Nanobody variants against the Thermoplasma protein TVG0468499

A protein surface that mixes charged and hydrophobic side chains poses an awkward chemical problem. A binder has to cover the greasy parts closely while repaying each polar group it buries for the water that group loses. Here the surface belonged to TVG0468499 from Thermoplasma, and the binder was a 126-residue nanobody. All structures and binding effects below were computed, and would need confirming by experiment.

Target sequence: MAEYKCYVCEKPVKTGEKFTFTKKGSVHYDCFIADKRNKLGEEKLENLRVLSILLDSNLQNLVNVLGVPADSPELAEIKRQNIQSIEKMAGDITRKIEEL

Starting nanobody: QVQLVESGGGLVQPGGSLRLSCVASGFTFSDYSFIYMGWFRQAPGKEREGLSRIVVGSGGTTSYSDSVKGRFTISRDNAKNTVYLQMNSLKPEDTAVYYCARGVAYVAAPEEYFYWGQGTQVTVSS

Folding the sequences together gives this model.
């Protein structure tokens, strides 16, 4: 399957890297935060700091959960439900950062 | 519970077109900006092949495998919670069971991490 590129650094987004999606496309976590920081006024930097930590934590949790084997149908469904919750939260935080 | 239901498969002559649909339930596309929906296929005796992906929430970013680029188009309708695969210029080698799947971009082994539909048969025969 074709790779996506980070819209900031123009390099491929590889499996295992932290990244998110915005209206501009795919973007590495670090690139997203750095690009946003460069465009924000000082009054919004505290909001960015908090939201970036929450996004980073959420993306790390997603990486961790994706790596958990779940062989029974019951455990597989619990895993899938956890993935859904993490994905939703990551999306919400990404949108909040975009709106700063 | 998440369900993915494919439809629109069938028999078609070489050079023809088909449009596959995948209706999702158990989650809402517009609640997410971080997930893919994708189309896969598996021909008899072959491994499952990824064809196309779309980010179904924000942006609508797409990607295609080289084998279908230019012939197949993935799209979504967030209001209908549906993903489509428009398949043009079909060839006998496109004959396969086509699957809709939900995944995340991190997943290197999609079967382990994706919800999957039951598949729809596409047969391209002269």
């Amino acid at each position: 399957m074709a790779e996506y590129k980070c819209y900031v650094c123009e390099k491929p987004v590889k499996t295992g890297e932290k990244f998110t999606f915005t209206k501009k496309g795919s973007v590495h976590y670090d690139c997203f935060i750095a690009d946003k920081r460069n465009k924000l006024g000082e009054e919004k930097l505290e909001n960015l700091r908090v939201l970036s930590i929450l996004l980073d934590s959420n993306l790390q949790n997603l990486v961790n959960v994706l790596g958990v084997p779940a062989d029974s149908p019951e455990l597989a469904e619990i895993k899938r439900q956890n993935i859904q919750s993490i994905e939703k939260m990551a999306g919400d935080i990404t949108r909040k950062i975009e709106e700063l | 519970q998440v369900q993915l239901v494919e439809s629109g498969g069938g028999l078609v002559q070489p050079g023809g077109s088909l449009r596959l649909s995948c209706v999702a339930s158990g989650f809402t596309f517009s609640d997410y900006s971080f997930i893919y929906m994708g189309w896969f296929r598996q021909a008899p005796g072959k491994e499952r092949e990824g064809l196309s992906r779309i980010v179904v929430g924000s942006g609508g970013t797409t990607s295609y495998s080289d084998s279908v680029k230019g012939r197949f188009t993935i799209s979504r309708d967030n209001a209908k919670n549906t993903v489509y695969l428009q398949m043009n210029s079909l060839k006998p080698e496109d004959t396969a069971v086509y699957y809709c799947a939900r995944g995340v971009a991190y997943v290197a082994a999609p079967e382990e991490y994706f919800y999957w539909g039951q598949g729809t048969q596409v047969t391209v025969s002269s």

Numbering runs sequentially along each chain and follows no antibody convention. Each variant was built on, and compared with, the best design so far, called the reference.

The first variant, S33M/V107L, put larger hydrophobic side chains into CDR1 and CDR3. The starting nanobody could not be placed reliably on the target, so neither old residue had assignable contacts. Swapping in the pair was predicted to leave it an about equally good binder. Its placement remained uncertain, and the reference stood.

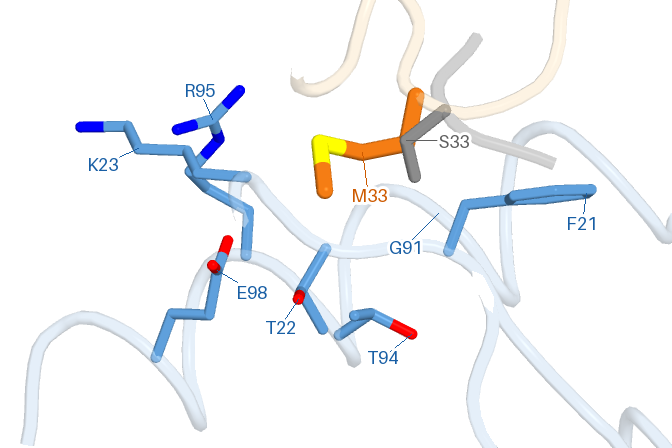
S33M near target F21, T22, R95 and E98, with the old side chain in gray, the new one in orange and target residues in blue. Only one of the repeated predictions is pictured each time, with dashes for its possible hydrogen bonds; the text counts only contacts that most of the models share.

V104R replaced a CDR3 valine, whose partners were likewise unknown, with a long, positively charged side chain. The model estimated that this diminished binding, and the edit was dropped. With no dependable structure on either side, contacts could not explain the loss.

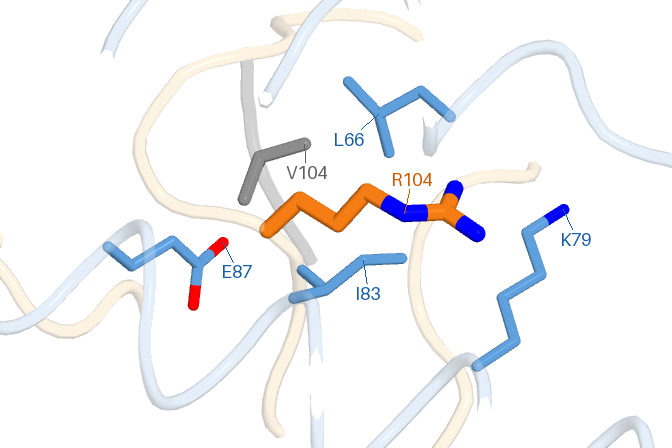
V104R with target L66, K79, I83 and E87.

T62N exchanged one small polar residue for another in CDR2, again without known contacts. It made predicted binding essentially no different. No clear binding mode emerged, and the threonine stayed.

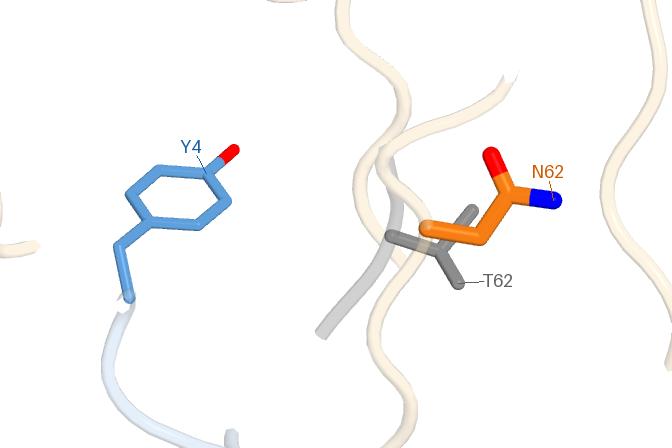
T62N beside target Y4.

S33F put an aromatic ring in place of the CDR1 serine, whose surroundings were still undefined. In this binder, the edit did not appreciably alter computed binding. The ring did not settle the nanobody on the target and was not kept.

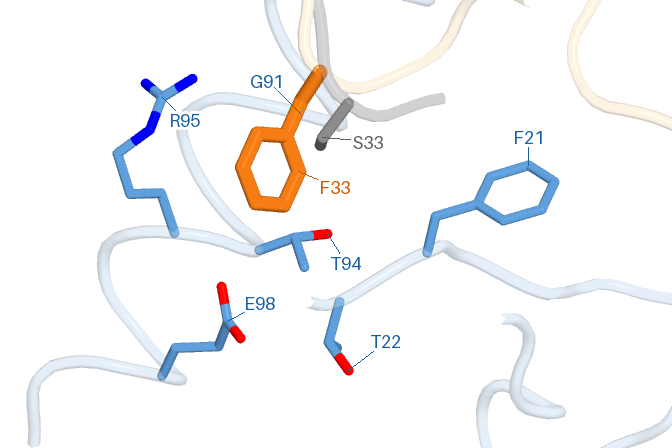
S33F among target F21, T22, G91, T94, R95 and E98.

D31T removed a negative charge from CDR1, at another position with no assigned partner. Per the model, it probably did not alter affinity for the target. The complex stayed ill defined, and the aspartate was retained.

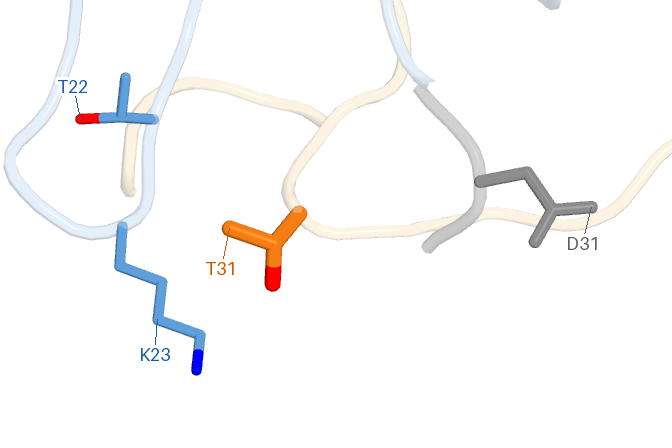
D31T with target T22 and K23, the two binders superposed.

Y115D traded a CDR3 tyrosine, its contacts also unresolved, for a short acidic residue. The calculation suggested that recognition of the target was probably much as before. The edit was set aside, although a tie between two poorly placed designs said little about the tyrosine's worth.

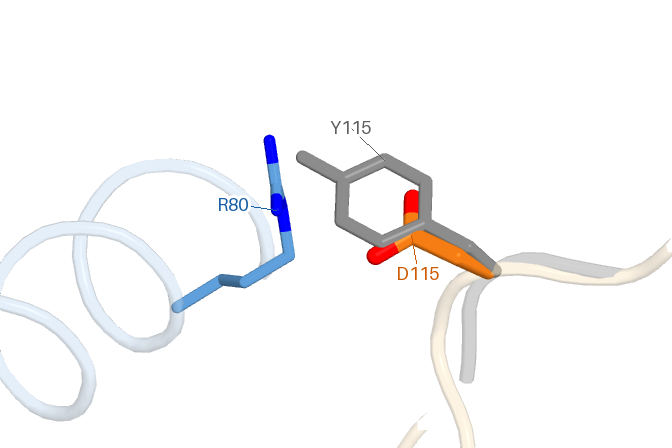
Y115D with target R80, the two binders superposed.

S33Y gave the unplaced CDR1 serine position a ring tipped with a hydroxyl. Swapping it in was predicted to leave the nanobody a stronger binder, and this variant became the reference. The complex was now well defined, with binder Y33 lying against target T22, G91, T94 and R95 and hydrogen bonding to target E98. A glycine in a helix leaves a shallow hollow that a flat ring can cover. Since serine, methionine and phenylalanine had all fallen short, the likely requirement was a ring over that hollow together with a hydroxyl that reached the glutamate.

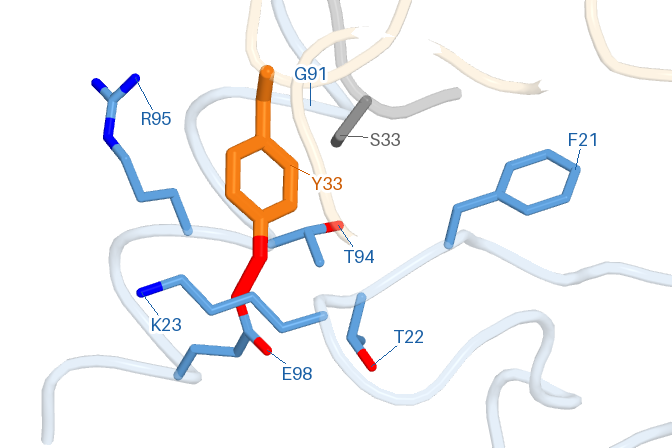
S33Y among target T22, G91, T94, R95 and E98.

Y33T kept a hydroxyl but removed the ring that lay along target G91, T94 and R95 and presented its own hydroxyl to E98. The model estimated that binding was diminished, so tyrosine stayed. The nanobody again lacked a reliable placement. Threonine, like serine, was presumably too short to cover the helix and reach the carboxylate.

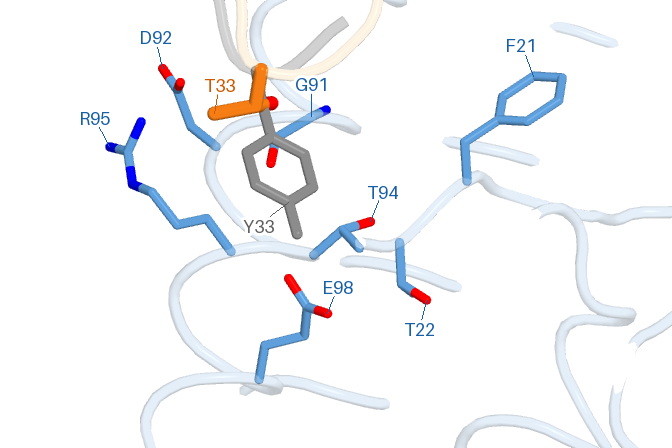
Y33T with target T22, G91, T94, R95 and E98, the two binders superposed.

R53A/V55K changed two CDR2 residues. Binder R53 had rested against target M1 and Y4, hydrogen bonding to Y4 and the backbone of A2, while binder V55 touched target F21. The pair made predicted binding far weaker and was discarded. No trustworthy placement survived. Losing the arginine's bonds or bringing a charge up to a phenyl ring could each have been costly, but the effects were not separated.

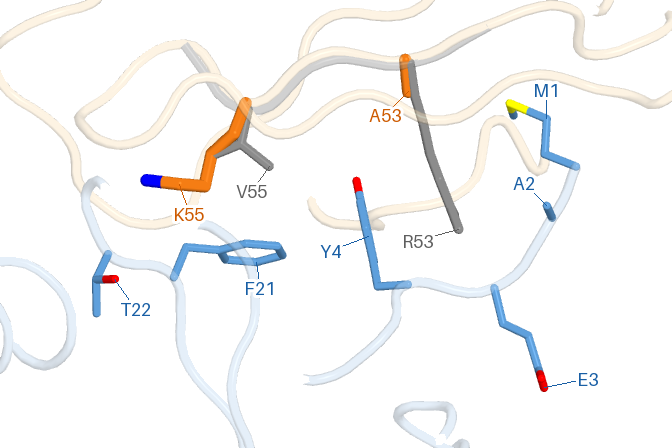
R53A/V55K with target M1, A2, Y4 and F21, the two binders superposed.

F34A/A108H shrank a CDR1 residue that touched target F21 and G91, and enlarged a CDR3 residue that only grazed target M1. In this binder, the pair boosted computed binding, and both edits were carried forward. Binder A34 still touched target F21, while binder H108 lay against target V13, K14, T15 and F19 and made a main-chain hydrogen bond with G16.

The changes spread across the interface. Binder Y32 gained a hydrogen bond to target Q84 and contact with E87, and binder V55 reached target Y4. Meanwhile the framework's Y64 and S65 let go of the target's N-terminus, and binder Y106 stopped packing against target F19. Less bulk in one loop and more reach in the other may have seated the nanobody better, though neither edit could be credited alone.

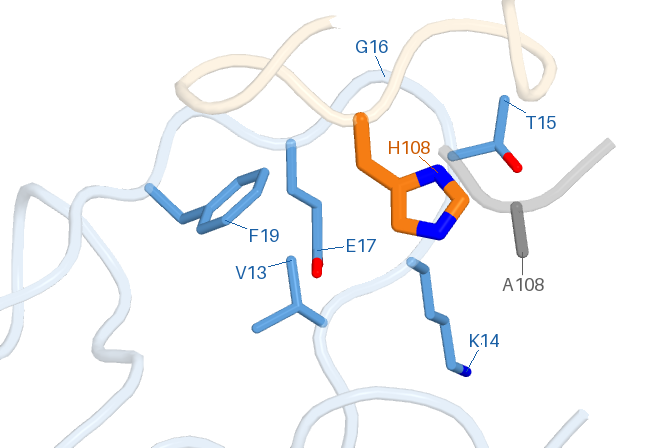
A108H with target V13, K14, T15, G16 and F19, the two binders superposed.

Y106A cut back a CDR3 tyrosine that sat among target T20, L59, E87, A90 and G91, its backbone bonded to that of target F19. Per the model, this probably lowered affinity, and the reference was unchanged. The alanine kept the backbone bond and touched target L59 and L62, but the nanobody shifted. Binder D31 gained a salt bridge to target K88, while the bonds from binder Y32 to target Q84 and binder R53 to target A2 were lost. The ring had apparently filled a space between strand and helices that a methyl group could not.

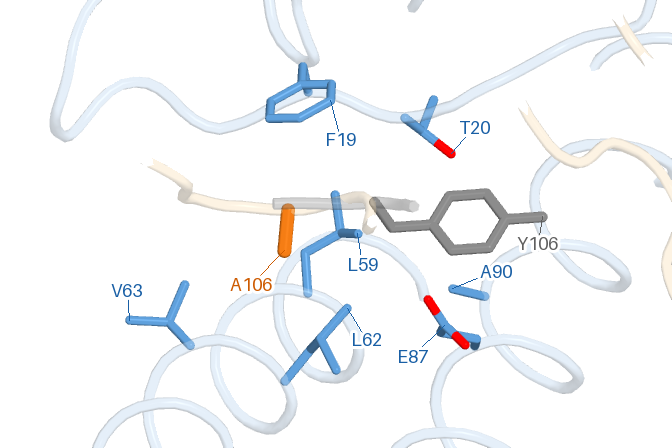
Y106A among target F19, T20, L59, L62, E87 and A90.

Y33F removed only the hydroxyl from the tyrosine that lay along target G91, T94, R95 and E98 and bonded to the last of these. The model indicated that it probably impaired recognition, and it was not adopted. The phenylalanine touched target F21, T22 and G91 instead, and binder R102 lost its hydrogen bond to target Q84. This was the cleanest evidence that the hydroxyl mattered, probably by tethering the ring along the helix.

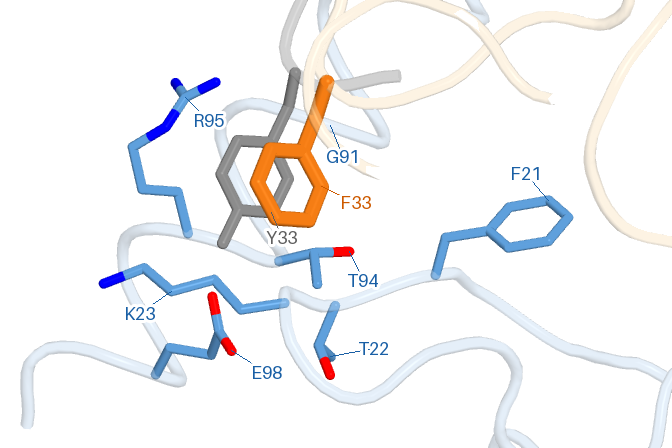
Y33F among target F21, T22, G91, T94, R95 and E98.

E112I replaced a CDR3 glutamate that just brushed target L66. Swapping in isoleucine was expected to leave an about equally good binder, so the reference held. The new side chain was just as peripheral, which probably left it little to bury. Binder S63 and Y64 gained hydrogen bonds to the backbone of target A2, without evident benefit.

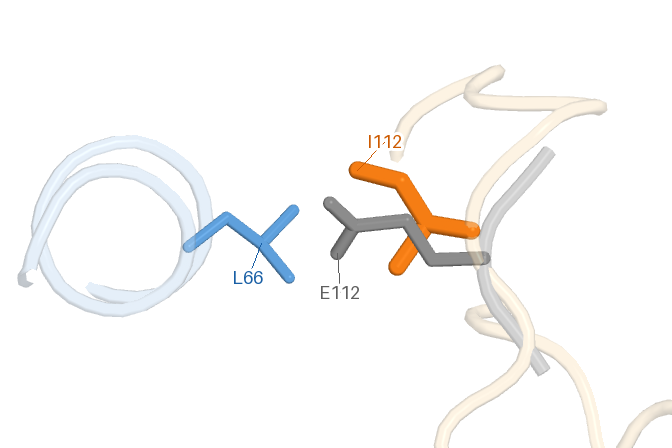
E112I beside target L66.

Y36I exchanged a CDR1 ring resting on target Y4 for a smaller, branched hydrocarbon. The model estimated that this greatly boosted binding, and the variant became the reference. Binder I36 touched target F21, joining binder A34 and V55 around that ring. Binder V55 and T61 left target Y4, while hydrogen bonds formed from binder R53 to target Y4, from binder S63 to the backbone of target A2, and between the backbones of binder G59 and target T22. The tyrosine may have been propping this part of the interface apart, with isoleucine letting CDR2 settle.

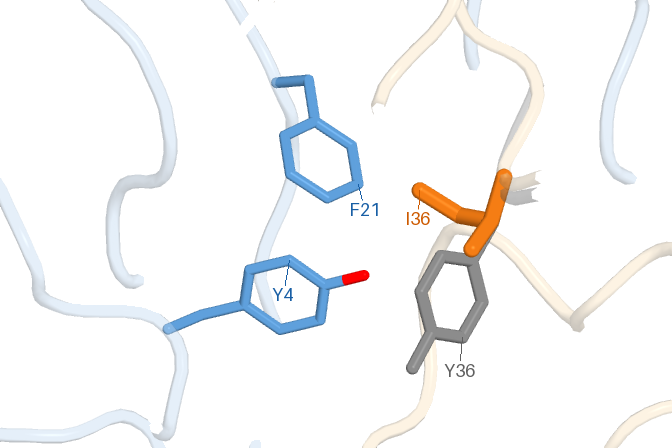
Y36I with target Y4 and F21.

V104Y enlarged the CDR3 valine, now seen resting against target L66. It made predicted binding far weaker, and valine was kept. The tyrosine reached both L66 and I83 of the target, but binder F114 lost its contact with target I83, and binder Y115 no longer packed against target E77 and Q84. The ring seemed to have crowded out its neighbours. Excess size would also fit the earlier loss with arginine here.

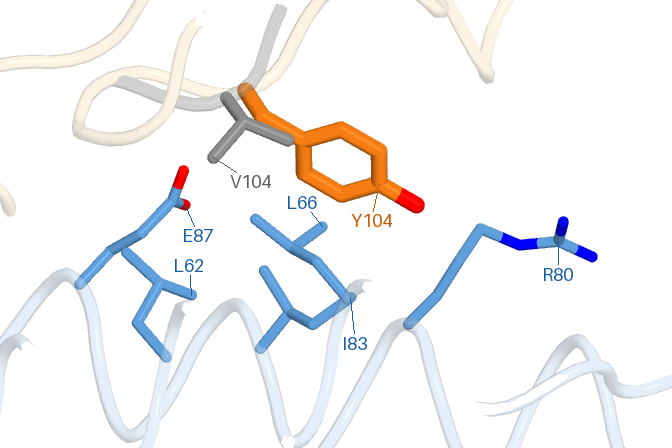
V104Y among target L62, L66, R80, I83 and E87.

V107A trimmed a CDR3 valine that covered target L62, V63 and L66. In this binder, it did not noticeably alter computed binding, and the reference stayed. Alanine touched only target L62, and the hydrogen bonds from binder G59 and S63 disappeared, while binder A105 gained contact with target E87. The contacts did not readily explain why those losses cost so little.

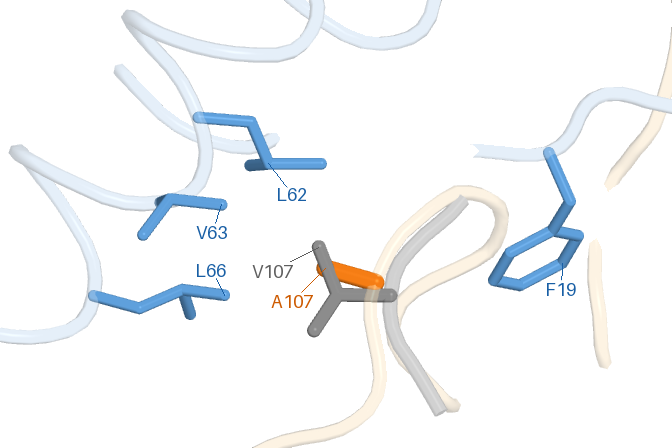
V107A with target F19, L62, V63 and L66.

F114V shortened a CDR3 residue whose ring spanned target R80, I83 and Q84. Per the model, it probably lowered affinity for the target, and the phenylalanine remained. Valine reached only target R80, although binder V104 picked up target I83. A broad ring was probably better at covering both the isoleucine and the hydrocarbon stems of the polar residues beside it.

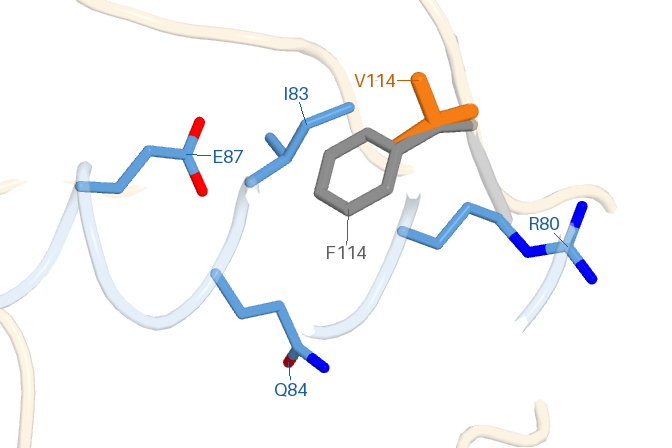
F114V with target R80, I83, Q84 and E87.

H108G/F114A removed that same ring from target R80, I83 and Q84, along with the histidine then lying on target V13 and F19. The calculation suggested that recognition was probably severely impaired, and neither edit was kept. Binder G108 made main-chain hydrogen bonds with target G16 and E17, but binder A114 hardly reached target R80, and binder Y115 lost its bond to target E77. The new backbone bonds apparently could not replace the packing of two rings. The loss agreed with F114V, though the histidine's share remained unknown.

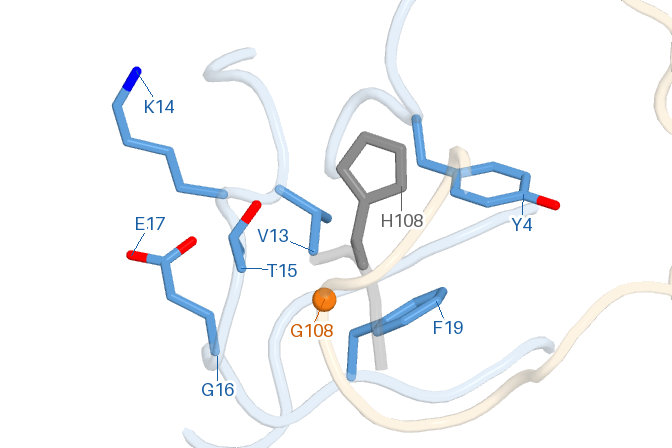
H108G with target V13, G16, E17 and F19.

Y106W put a larger ring where the binder's tyrosine sat among target T20, L59, E87 and A90. The swap was predicted to leave a far weaker binder and was not retained. Tryptophan kept those partners, added target F19, F21 and L62, and hydrogen bonded to the F19 backbone. However, binder S58 and G59 lost interactions with target T22, and binder Y32 lost its bond to target Q84. The indole may have wedged the other loops away. Together with Y106A, this suggested a space that tyrosine fitted closely.

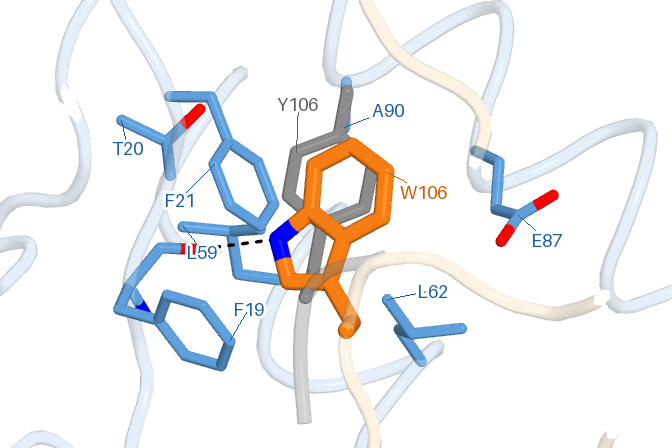
Y106W among target F19, T20, F21, L59, L62, E87 and A90.

The best design overall was therefore S33Y/F34A/Y36I/A108H, which had a confidently modelled interface and was predicted to bind far better than the start.

Final nanobody: QVQLVESGGGLVQPGGSLRLSCVASGFTFSDYYAIIMGWFRQAPGKEREGLSRIVVGSGGTTSYSDSVKGRFTISRDNAKNTVYLQMNSLKPEDTAVYYCARGVAYVHAPEEYFYWGQGTQVTVSS

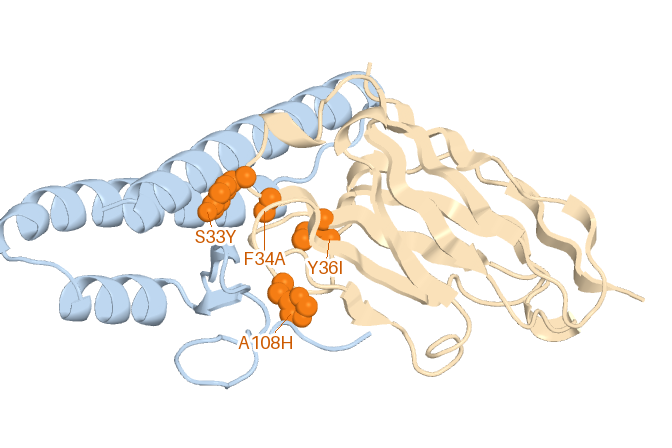
The whole final complex, with the target in pale blue, the binder in pale orange and side chains that differ from the start as orange spheres.

The predictions favored tyrosine at binder position 33, with its ring along target G91, T94 and R95 and its hydroxyl on E98. Around target F21 they favored compact hydrophobic residues, most clearly binder I36, accompanied by A34 and V55. Beside that cluster, binder R53 and S63 held the target's N-terminal segment, and binder S58 and G59 bonded to the backbone around target T22, although none of these was tested alone.

In CDR3 the predictions favored a small valine at 104, tyrosine at 106 between the target's strand and helices, and phenylalanine at 114 across target R80, I83 and Q84. Histidine at 108 covered target V13 and F19, with support only from paired edits. Binder Y32, R102 and Y115 all hydrogen bonded to target Q84, and R102 added a salt bridge to target E87, while binder positions 107 and 112 tolerated the edits tried. The changes to avoid were losing the ring or hydroxyl at 33, stripping the rings at 106 or 114, combining R53A with V55K, and adding bulk at 104 or 106, where extra local contacts came at the expense of the rest of the modelled interface.